The target was hydroxymyristoyl-ACP dehydratase from Pseudomonadota.

Target sequence: MLMTRGALTDLIPHAGTMCLLDGVLSWDRNRIRCIARSHRDPDNPLRHAGRLAALCGVEYASQAMAVHGGLTGGGTRPAAGYLASLRDLACRVERLDDLVDDLIIEAENLTGEGSRVIYAFSVTAAGRELLNGRAAVVIDAGIADLGAA

Starting minibinder, 69 residues: MRLKFKSIEEMKAFGKRIAEKNNATLEPTPFPNVFIIRFPDDRSLVFLATPKPPEPSYTGADFDPEAYR

A model of the two together, with the target as the first chain:
């Protein structure tokens, strides 16, 4: 475990239950692996009627990408960014809240130009892929490009 | 991706507007707080909401509606 939940809250803007990740297992210039247990938390803010939709895994992936951006940007909170689109989204389960195993979130920067970055991402549990896809992320280095801040 | 919405109904109305402007499909899921917009060029967006507005997202930016106007 390279970073714990406490350190993660310095790299993303949310505290409390909106910080979905529990730690960073490994990272380098192009990739990050995170661990999460919050899918089992009944207070998870993304639950509806007690259930956590598997597509909420996109938010777990988005937070991992944000953490990766902060780490590759010198260990400070990253500039504001947003998820512009997804491609090749595959989801193999309906819900996450009934999974007993930890979630492993992986994101790999495949190459971006300027302030636009493409990540491949996956969410797995016990070696089983639950959700995977590619995300286009727009990163605004402190200046609102299209109103993202 | 989340937007700053007061309700699930407001989020769905916004998603419907985006889908109409882009000749895209708003696809519901079995979960009322989650839906997908599918574009003709195989892009998609996933909208997530709660019954109460959440705190701001991890970056301070949730979704840029101008990217899809």
């Amino acid at each position: 475990m390279l970073m714990t939940r406490g350190a993660l809250t310095d790299l993303i803007p949310h505290a409390g239950t909106m910080c979905l990740l529990d730690g960073v297992l490994s990272w380098d210039r192009n990739r990050i692996r995170c661990i999460a247990r919050s899918h089992r938390d009944p207070d998870n803010p993304l639950r509806h009627a007690g259930r956590l939709a598997a597509l909420c895994g996109v938010e777990y992936a988005s937070q991992a990408m944000a953490v990766h951006g902060g780490l590759t940007g010198g260990g400070t909170r990253p500039a504001a960014g947003y998820l512009a689109s997804l491609r090749d989204l595959a989801c193999r389960v309906e819900r996450l809240d009934d999974l007993v195993d930890d979630l492993i979130i992986e994101a790999e920067n495949l190459t971006g130009e300027g302030s636009r970055v493409i990540y491949a991402f996956s969410v797995t549990a016990a070696g089983r892929e639950l959700l995977n896809g590619r995300a286009a992320v727009v990163i605004d280095a402190g200046i609102a490009d299209l109103g993202a801040a | 991706m989340r937007l700053k919405f007061k309700s699930i109904e407001e989020m769905k109305a916004f998603g419907k507007r985006i889908a109409e402007k882009n000749n895209a499909t708003l696809e519901p899921t079995p979960f009322p707080n989650v839906f997908i917009i599918r574009f003709p060029d195989d892009r998609s967006l996933v909208f997530l909401a709660t019954p109460k507005p959440p705190e701001p997202s991890y970056t301070g930016a949730d979704f840029d509606p101008e990217a899809y106007r």

All structures and binding changes here were computed from predicted interfaces, and none was measured.

The first mutant combined Leu48 to Phe, Asp64 to Ile and Glu66 to Met in the binder. Against the starting design, its predicted binding was equivalent. Leu48, in the binder's third strand, had packed on target Leu46 and Cys56. In a shifted pose, Phe kept target Leu46 and traded Cys56 for Glu59, so one hydrophobic side chain apparently stood in for another. In the binder's tail, position 64 stayed clear of the target and Met66 only grazed target Tyr82 and Ala84. The starting design was retained.

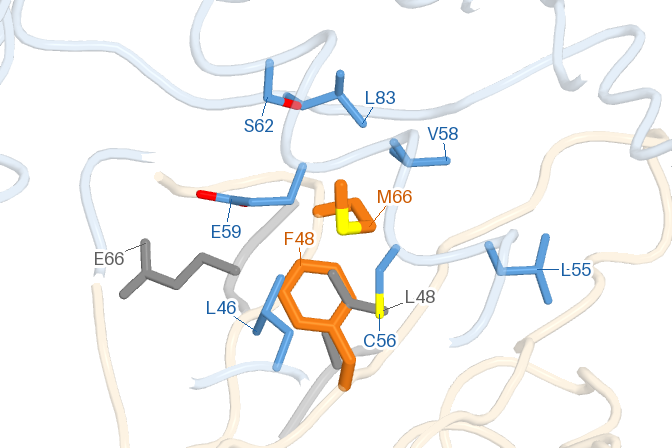
Leu48 to Phe and Glu66 to Met are shown with target Leu46, Cys56, Glu59 and Leu83, with old side chains gray, new ones orange and target residues blue. These views use one predicted model apiece and draw its polar contacts as dashes; the text counts only contacts that most of the models share.

Swapping in Asp42 to Trp and Leu48 to Trp gave a far weaker predicted binder, with no reliable pose. Asp42 had sat at the start of the third strand, brushing target Leu86 and Arg87. The bulky indole rings may have crowded the strand off the target, but either mutation could have been responsible.

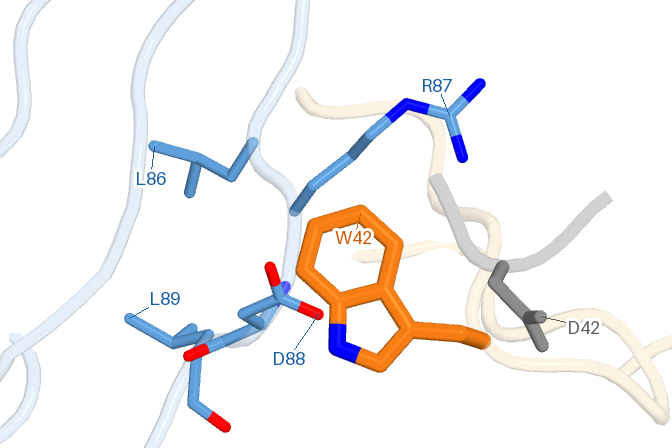
Asp42 to Trp is overlaid on the earlier pose, beside target Leu86, Arg87, Asp88 and Leu89.

What Arg2 to Lys, Tyr58 to Arg and Asp62 to Ser did to predicted binding was leave it about as it was. Binder loop positions 2 and 62 had no lasting contact before or after. Tyr58 had packed on target Ala66, whereas Arg, in a shifted pose, just reached target Thr9 and Asp10. That aromatic contact seemed dispensable, and the starting design stayed.

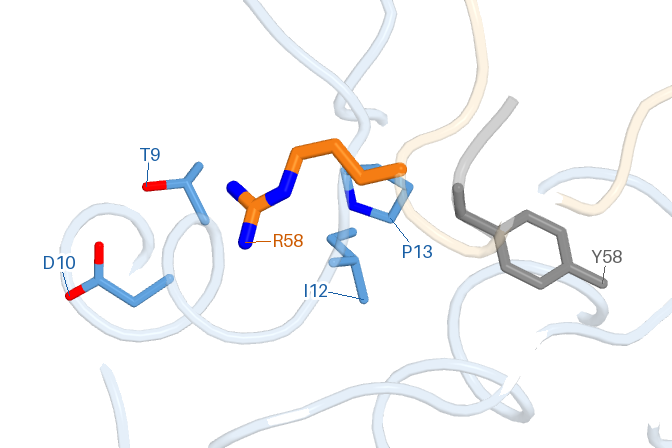
Tyr58 to Arg is shown near target Thr9 and Asp10, with the old binder laid onto the new pose.

Pro51 to Lys strengthened predicted binding to the target. In the loop after the third strand, Pro51 had only skimmed target His48. The pose shifted, and Lys51 packed on target Pro45 and formed a backbone-to-backbone hydrogen bond with it. Proline has no amide hydrogen to donate and restricts the chain, so the gain may have owed more to freeing the backbone than to adding charge. This became the best design so far.

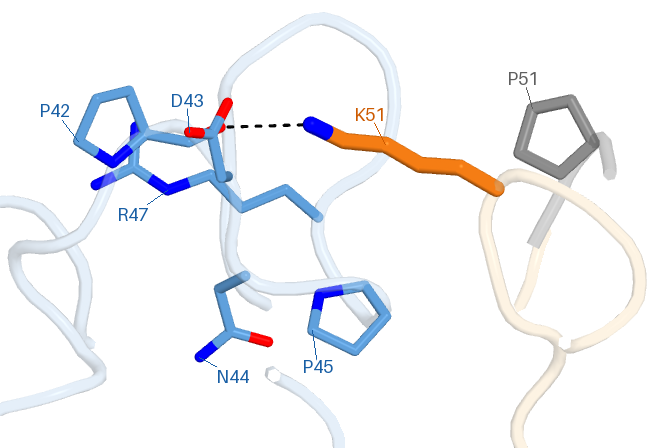
Pro51 to Lys is shown by target Pro42 through Pro45 and Arg47, with the old binder laid onto the new pose.

The next mutant carried Ser44 to Val and Thr50 to Ala, and was predicted to bind better than the best design so far. Ser44, in the third strand, had a backbone hydrogen bond with target Leu86. Val kept it and added packing on that leucine as the pose shifted. Valine suits both a strand and a nonpolar neighbor, a plausible source of the gain, although the mutations were not separated. Ala50 packed on target Pro45 as Thr had. Both were carried forward.

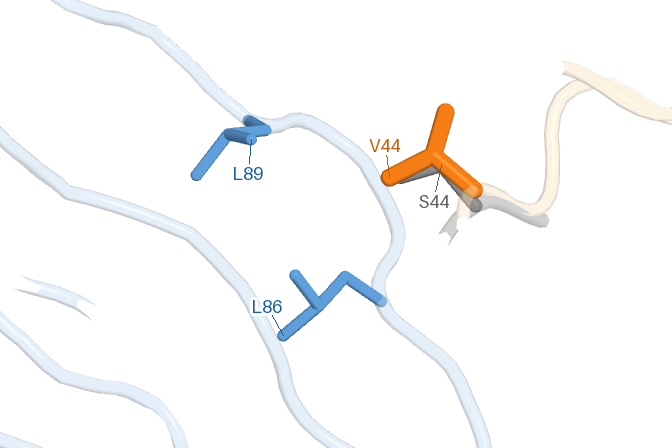
Ser44 to Val is shown with target Leu86 and Leu89.

With Pro32 to Tyr and Leu48 to Lys swapped in, the binder ended up far weaker in the prediction and could not be placed with confidence. Pro32 had packed on target His48 from a loop, and Leu48 on target Cys56. Burying a charge in that nonpolar contact was probably costly, though replacing the compact, rigid proline could also have disturbed the loop.

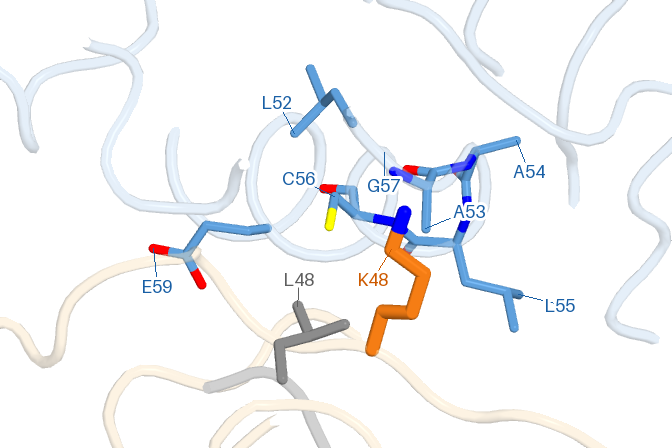
Leu48 to Lys is overlaid on the earlier pose, near target Leu55, Cys56 and Glu59.

The computed effect of Pro54 to Lys was to leave binding essentially as it was. The pose moved, but neither residue at this binder loop position held a contact with the target. Removing a proline evidently did not help in itself, and the mutation was not kept.

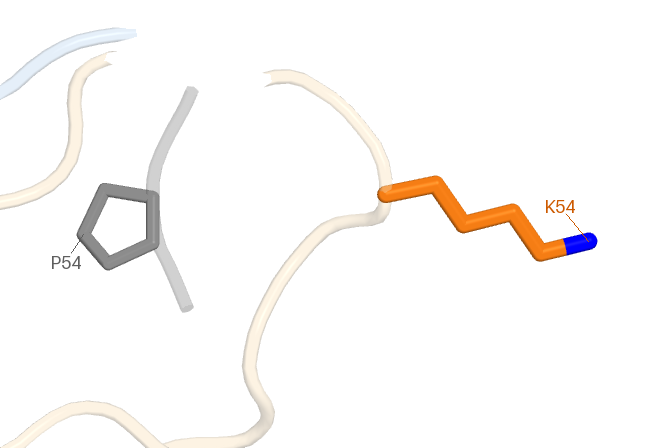
Pro54 to Lys is shown with the old binder laid onto the new pose and no target residue near enough to draw.

Thr29 to Ile, Arg43 to Lys and Leu48 to Val sharply weakened predicted binding. In a shifted pose, Ile29 turned a glancing loop contact with target Leu55 into packing, and Val48 packed on target Leu46 as well as Cys56. Arg43, in the third strand, had packed on target Ser85 and Arg87. Lys lost the Arg87 packing while its positive charge stayed nearby. Keeping the repulsion without the packing may have hurt, as may the shorter reach at 48, but the contacts did not single out a cause.

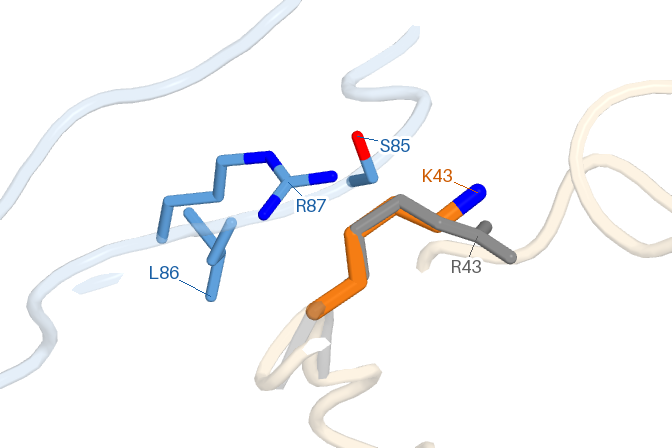
Arg43 to Lys is shown with target Ser85, Leu86 and Arg87.

For Lys12 to Glu, Pro54 to Asp and Thr59 to Val, predicted binding came out better than for the best design so far. Position 12 lay in the binder's first helix and the others in its tail, and none had a steady target contact before or after. The pose shifted, however, and binder Asp64 gained a hydrogen bond and packing with target Tyr82. The benefit was probably indirect, perhaps through tail placement or a more negative charge facing an arginine-rich site. All three were carried forward.

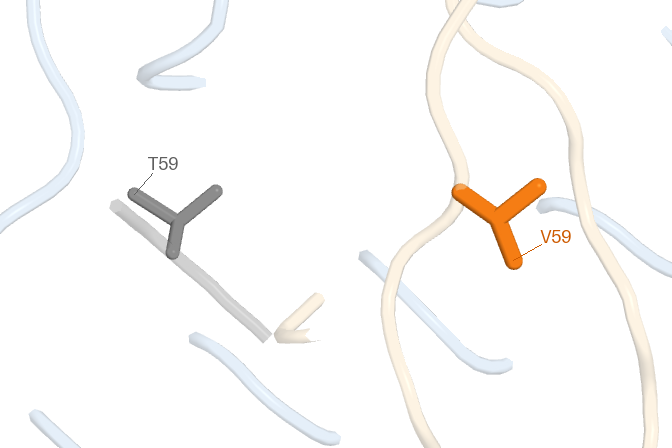
Thr59 to Val is shown with the old binder laid onto the new pose and no target residue within drawing range.

Swapping in Ala49 to Val made a weaker predicted binder. Both residues, just past the third strand, only brushed target Pro45 and Leu46, so the contacts did not explain the loss. A branched side chain may have strained the loop leading to binder Ala50 and Lys51.

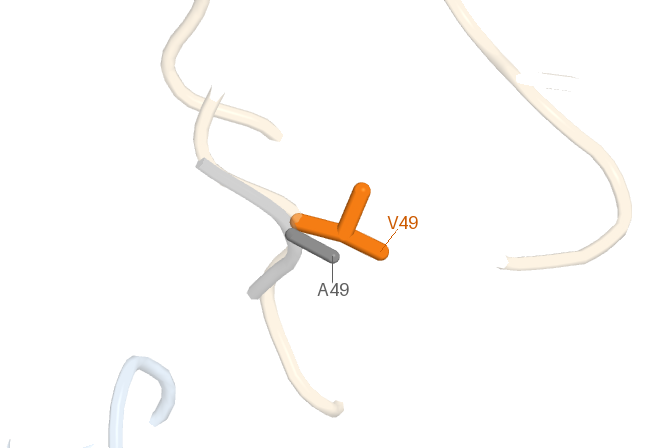
Ala49 to Val is shown with no target residue close enough to appear.

What Val34 to Leu, Asp42 to Glu and Leu45 to Phe did to modelled binding was weaken it greatly. Leu34, in the second strand, still packed on target Leu55, and Glu42 remained marginal beside target Leu86 and Arg87. Phe45 lost the light touch that Leu had on target Ala84 and Ser85. Binder Leu48 gained target Leu46, while binder Val44 lost its packing on target Leu89. The extra bulk may have changed how the strands sat, with no single mutation clearly to blame.

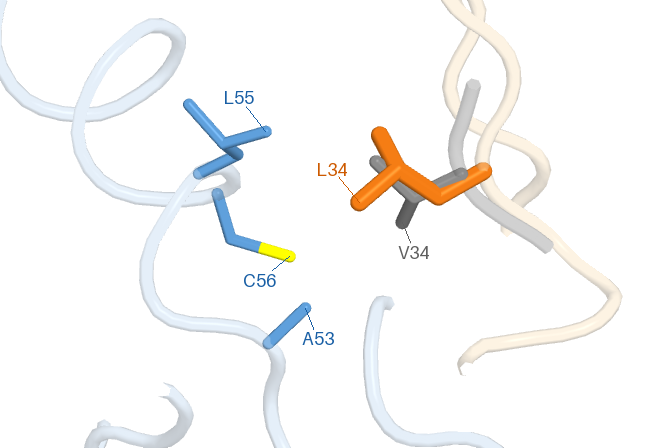
Val34 to Leu is shown with target Ala53, Leu55 and Cys56.

Pro30 to Tyr, Asn33 to Gln and Asp64 to Tyr weakened predicted binding by a wide margin. Tyr30, like Pro, hardly reached target Arg51. Gln33 still packed on target His48 but lost the hydrogen bond from Asn to the backbone of target Leu46, perhaps because it was a carbon too long. Tyr64 gave up the hydrogen bond and packing with target Tyr82 and only grazed target Ala84. Losing these polar loop anchors together was a likely explanation.

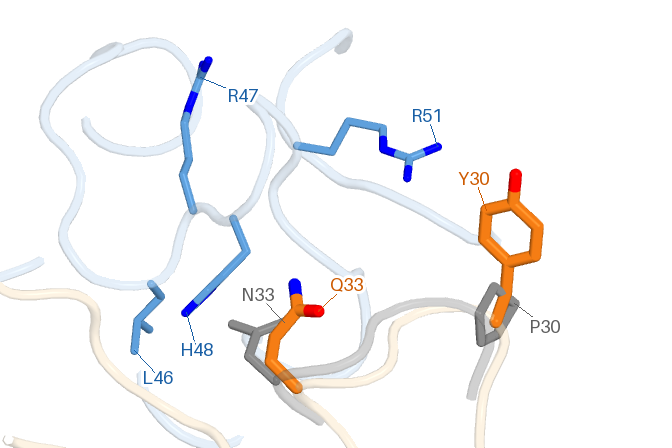
Asn33 to Gln and Pro30 to Tyr are shown with target Leu46, Arg47, His48 and Arg51.

Set against the best design so far, Phe31 to Pro with Leu45 to Ile was predicted to bind worse. From its loop, Phe31 had packed on target Arg51, Ala53 and Glu94. The smaller Pro kept Ala53 and picked up target His48, but lost the other two. Ile45 packed more firmly on target Ser85, while binder Val46 came off target Leu86. The broad aromatic face at 31 was probably missed, though the strand change may have contributed.

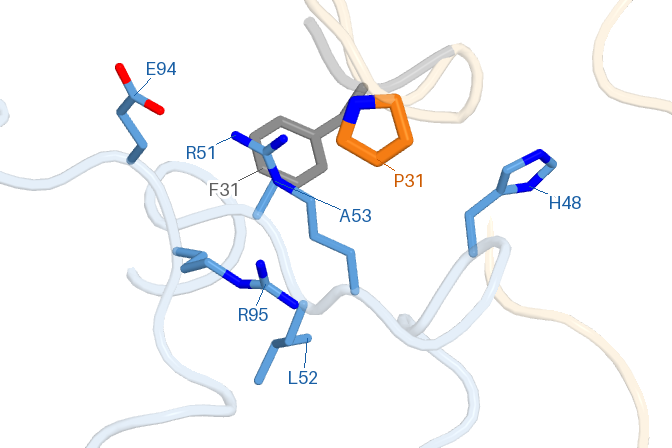
Phe31 to Pro is shown with target His48, Arg51, Ala53 and Glu94.

Once Ala24 to Gly, Val44 to Ser and Ala49 to Pro were swapped in, the binder was expected to be much weaker. Loop position 24 stayed off the target, and position 49 stayed marginal. Ser44 kept the backbone bond to target Leu86 but shed the packing on target Leu86 and Leu89. Binder Asn33 lost its bond to target Leu46, and binder Ile36 left target Leu55. New packing of binder Phe31 on target Arg95 and binder Leu48 on target Leu55 did not compensate. Glycine and proline may have reshaped the loops, compounding the loss at 44.

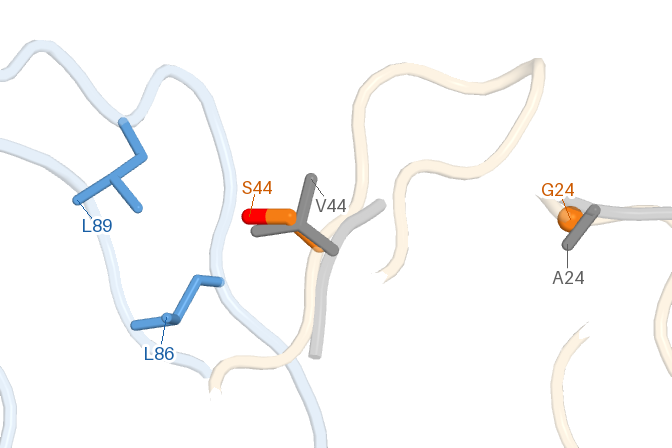
Val44 to Ser and Ala24 to Gly are shown, along with target Leu86 and Leu89.

The predicted effect of Val34 to Trp was to weaken binding severely. Trp kept the packing on target Leu55 and reached target Cys56, but binder Leu48 lost Cys56 and binder Val44 lost target Leu89. The large ring seemed to wedge in at the expense of the neighboring strand. Both larger residues tried at 34 had coincided with losing the Leu89 contact, suggesting little spare room.

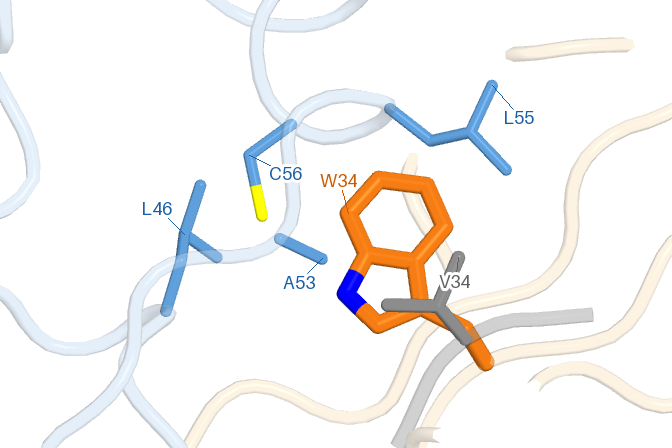
Val34 to Trp is shown with target Leu46, Ala53, Leu55 and Cys56.

Met1 to Ala, Ala61 to Ser and Phe63 to Tyr left predicted binding about unchanged. Ala1 dropped a faint contact with target Met18, and position 61 touched nothing steadily either way. Phe63 had skimmed target Tyr82, Leu83 and Ala84, and Tyr skimmed only Tyr82. These light contacts from the binder's ends appeared to matter little, and the mutant was set aside.

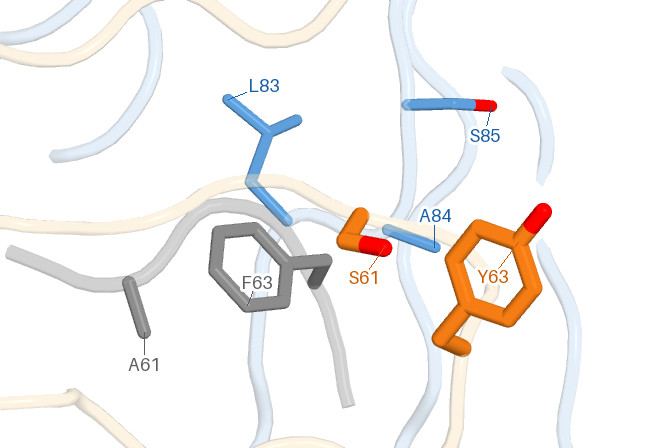
Phe63 to Tyr and Ala61 to Ser are shown near target Leu83, Ala84 and Ser85, with the old binder laid onto the new pose.

For Asp42 to Glu with Phe63 to Tyr, the prediction was equivalent to the best design so far. Glu42 brushed target Leu86 and Arg87 as Asp had, and Tyr63 packed on target Leu83. Binder Leu45 and Val46 gained packing on target Ser85 and Val58, respectively, without a net benefit. Neither mutation was kept. Since Glu42 was tolerated here, its earlier companions, Leu34 and Phe45, were the likelier causes of that mutant's loss.

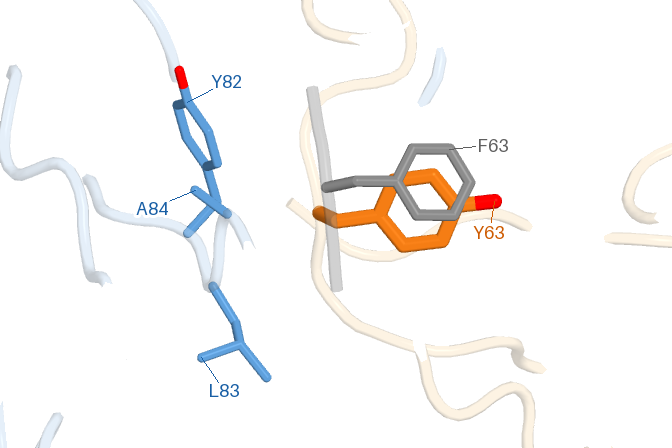
Phe63 to Tyr is shown with target Tyr82, Leu83 and Ala84.

Swapping in Val44 to Ser and Ala50 to Thr produced a weaker predicted binder. Ser44 again kept its backbone bond but lost the packing on target Leu86 and Leu89. Thr50 added target Met18 and Leu46 to its contact with Pro45, while binder Asp64 lost its hydrogen bond to target Tyr82. Broader contact at 50 apparently could not offset these losses, in agreement with the earlier gain from Val44 and Ala50 together.

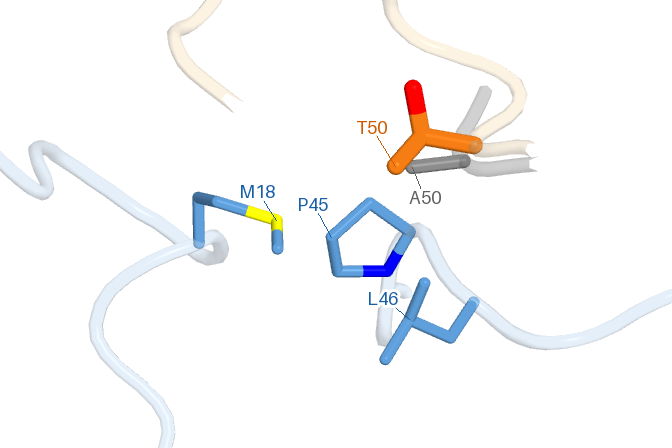
Ala50 to Thr is shown with target Met18, Pro45 and Leu46.

What Val44 to Ser and Lys51 to Pro did to computed binding was weaken it. Ser44 lost the same leucine packing, and Pro51 lost the backbone hydrogen bond to target Pro45, now scarcely touching it. Binder Ile36 also left target Leu55. This fitted the earlier gain from Lys51 alone. Every return to Ser44 had fared worse too, though always alongside another mutation.

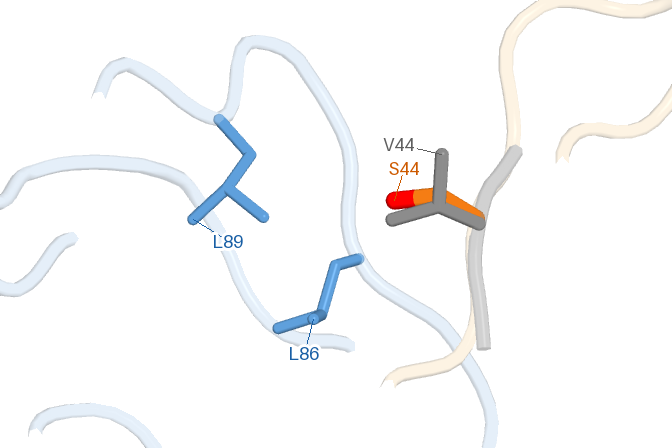
Val44 to Ser is shown beside target Leu86 and Leu89.

The best design overall carried Lys12 to Glu, Ser44 to Val, Thr50 to Ala, Pro51 to Lys, Pro54 to Asp and Thr59 to Val. It had a confidently modelled interface and was predicted to bind far better than the start.

Final sequence: MRLKFKSIEEMEAFGKRIAEKNNATLEPTPFPNVFIIRFPDDRVLVFLAAKKPDEPSYVGADFDPEAYR

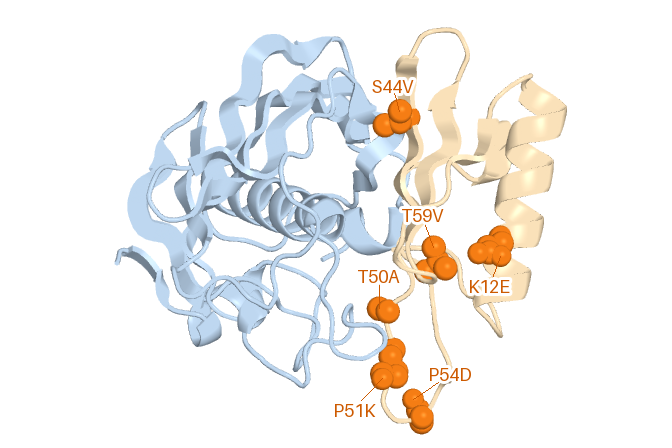
The final complex is shown with the target pale blue, the binder pale orange and the side chains that differ from the start as orange spheres.

The predictions favored a binder strand hydrogen-bonded to the backbone of target Leu86, with compact hydrophobic residues, Val44 and Val46, packing on that leucine and Val44 also reaching target Leu89. Beside them, binder Asp41 formed a salt bridge with target Arg87, and binder Arg43 packed on target Ser85 and Arg87 despite the like charge. Target Leu55 and Cys56 suited closely fitted nonpolar side chains: Val34, Ile36 and Leu48 of the binder, with Phe apparently tolerated at 48.

In the binder's loops, the predictions favored aromatic Phe31 against target Arg51, Ala53 and Glu94, Pro32 against target His48, and a short amide, Asn33, bonded to the backbone of target Leu46. They also favored small residues at 49 and 50, a backbone at 51 free to bond with target Pro45, and Asp64 against target Tyr82. The clearest things to avoid, each tested alone, were Trp at 34, Val at 49 and Pro at 51. Combined mutations also argued against Ser at 44 and against Trp, Lys or Val at 48.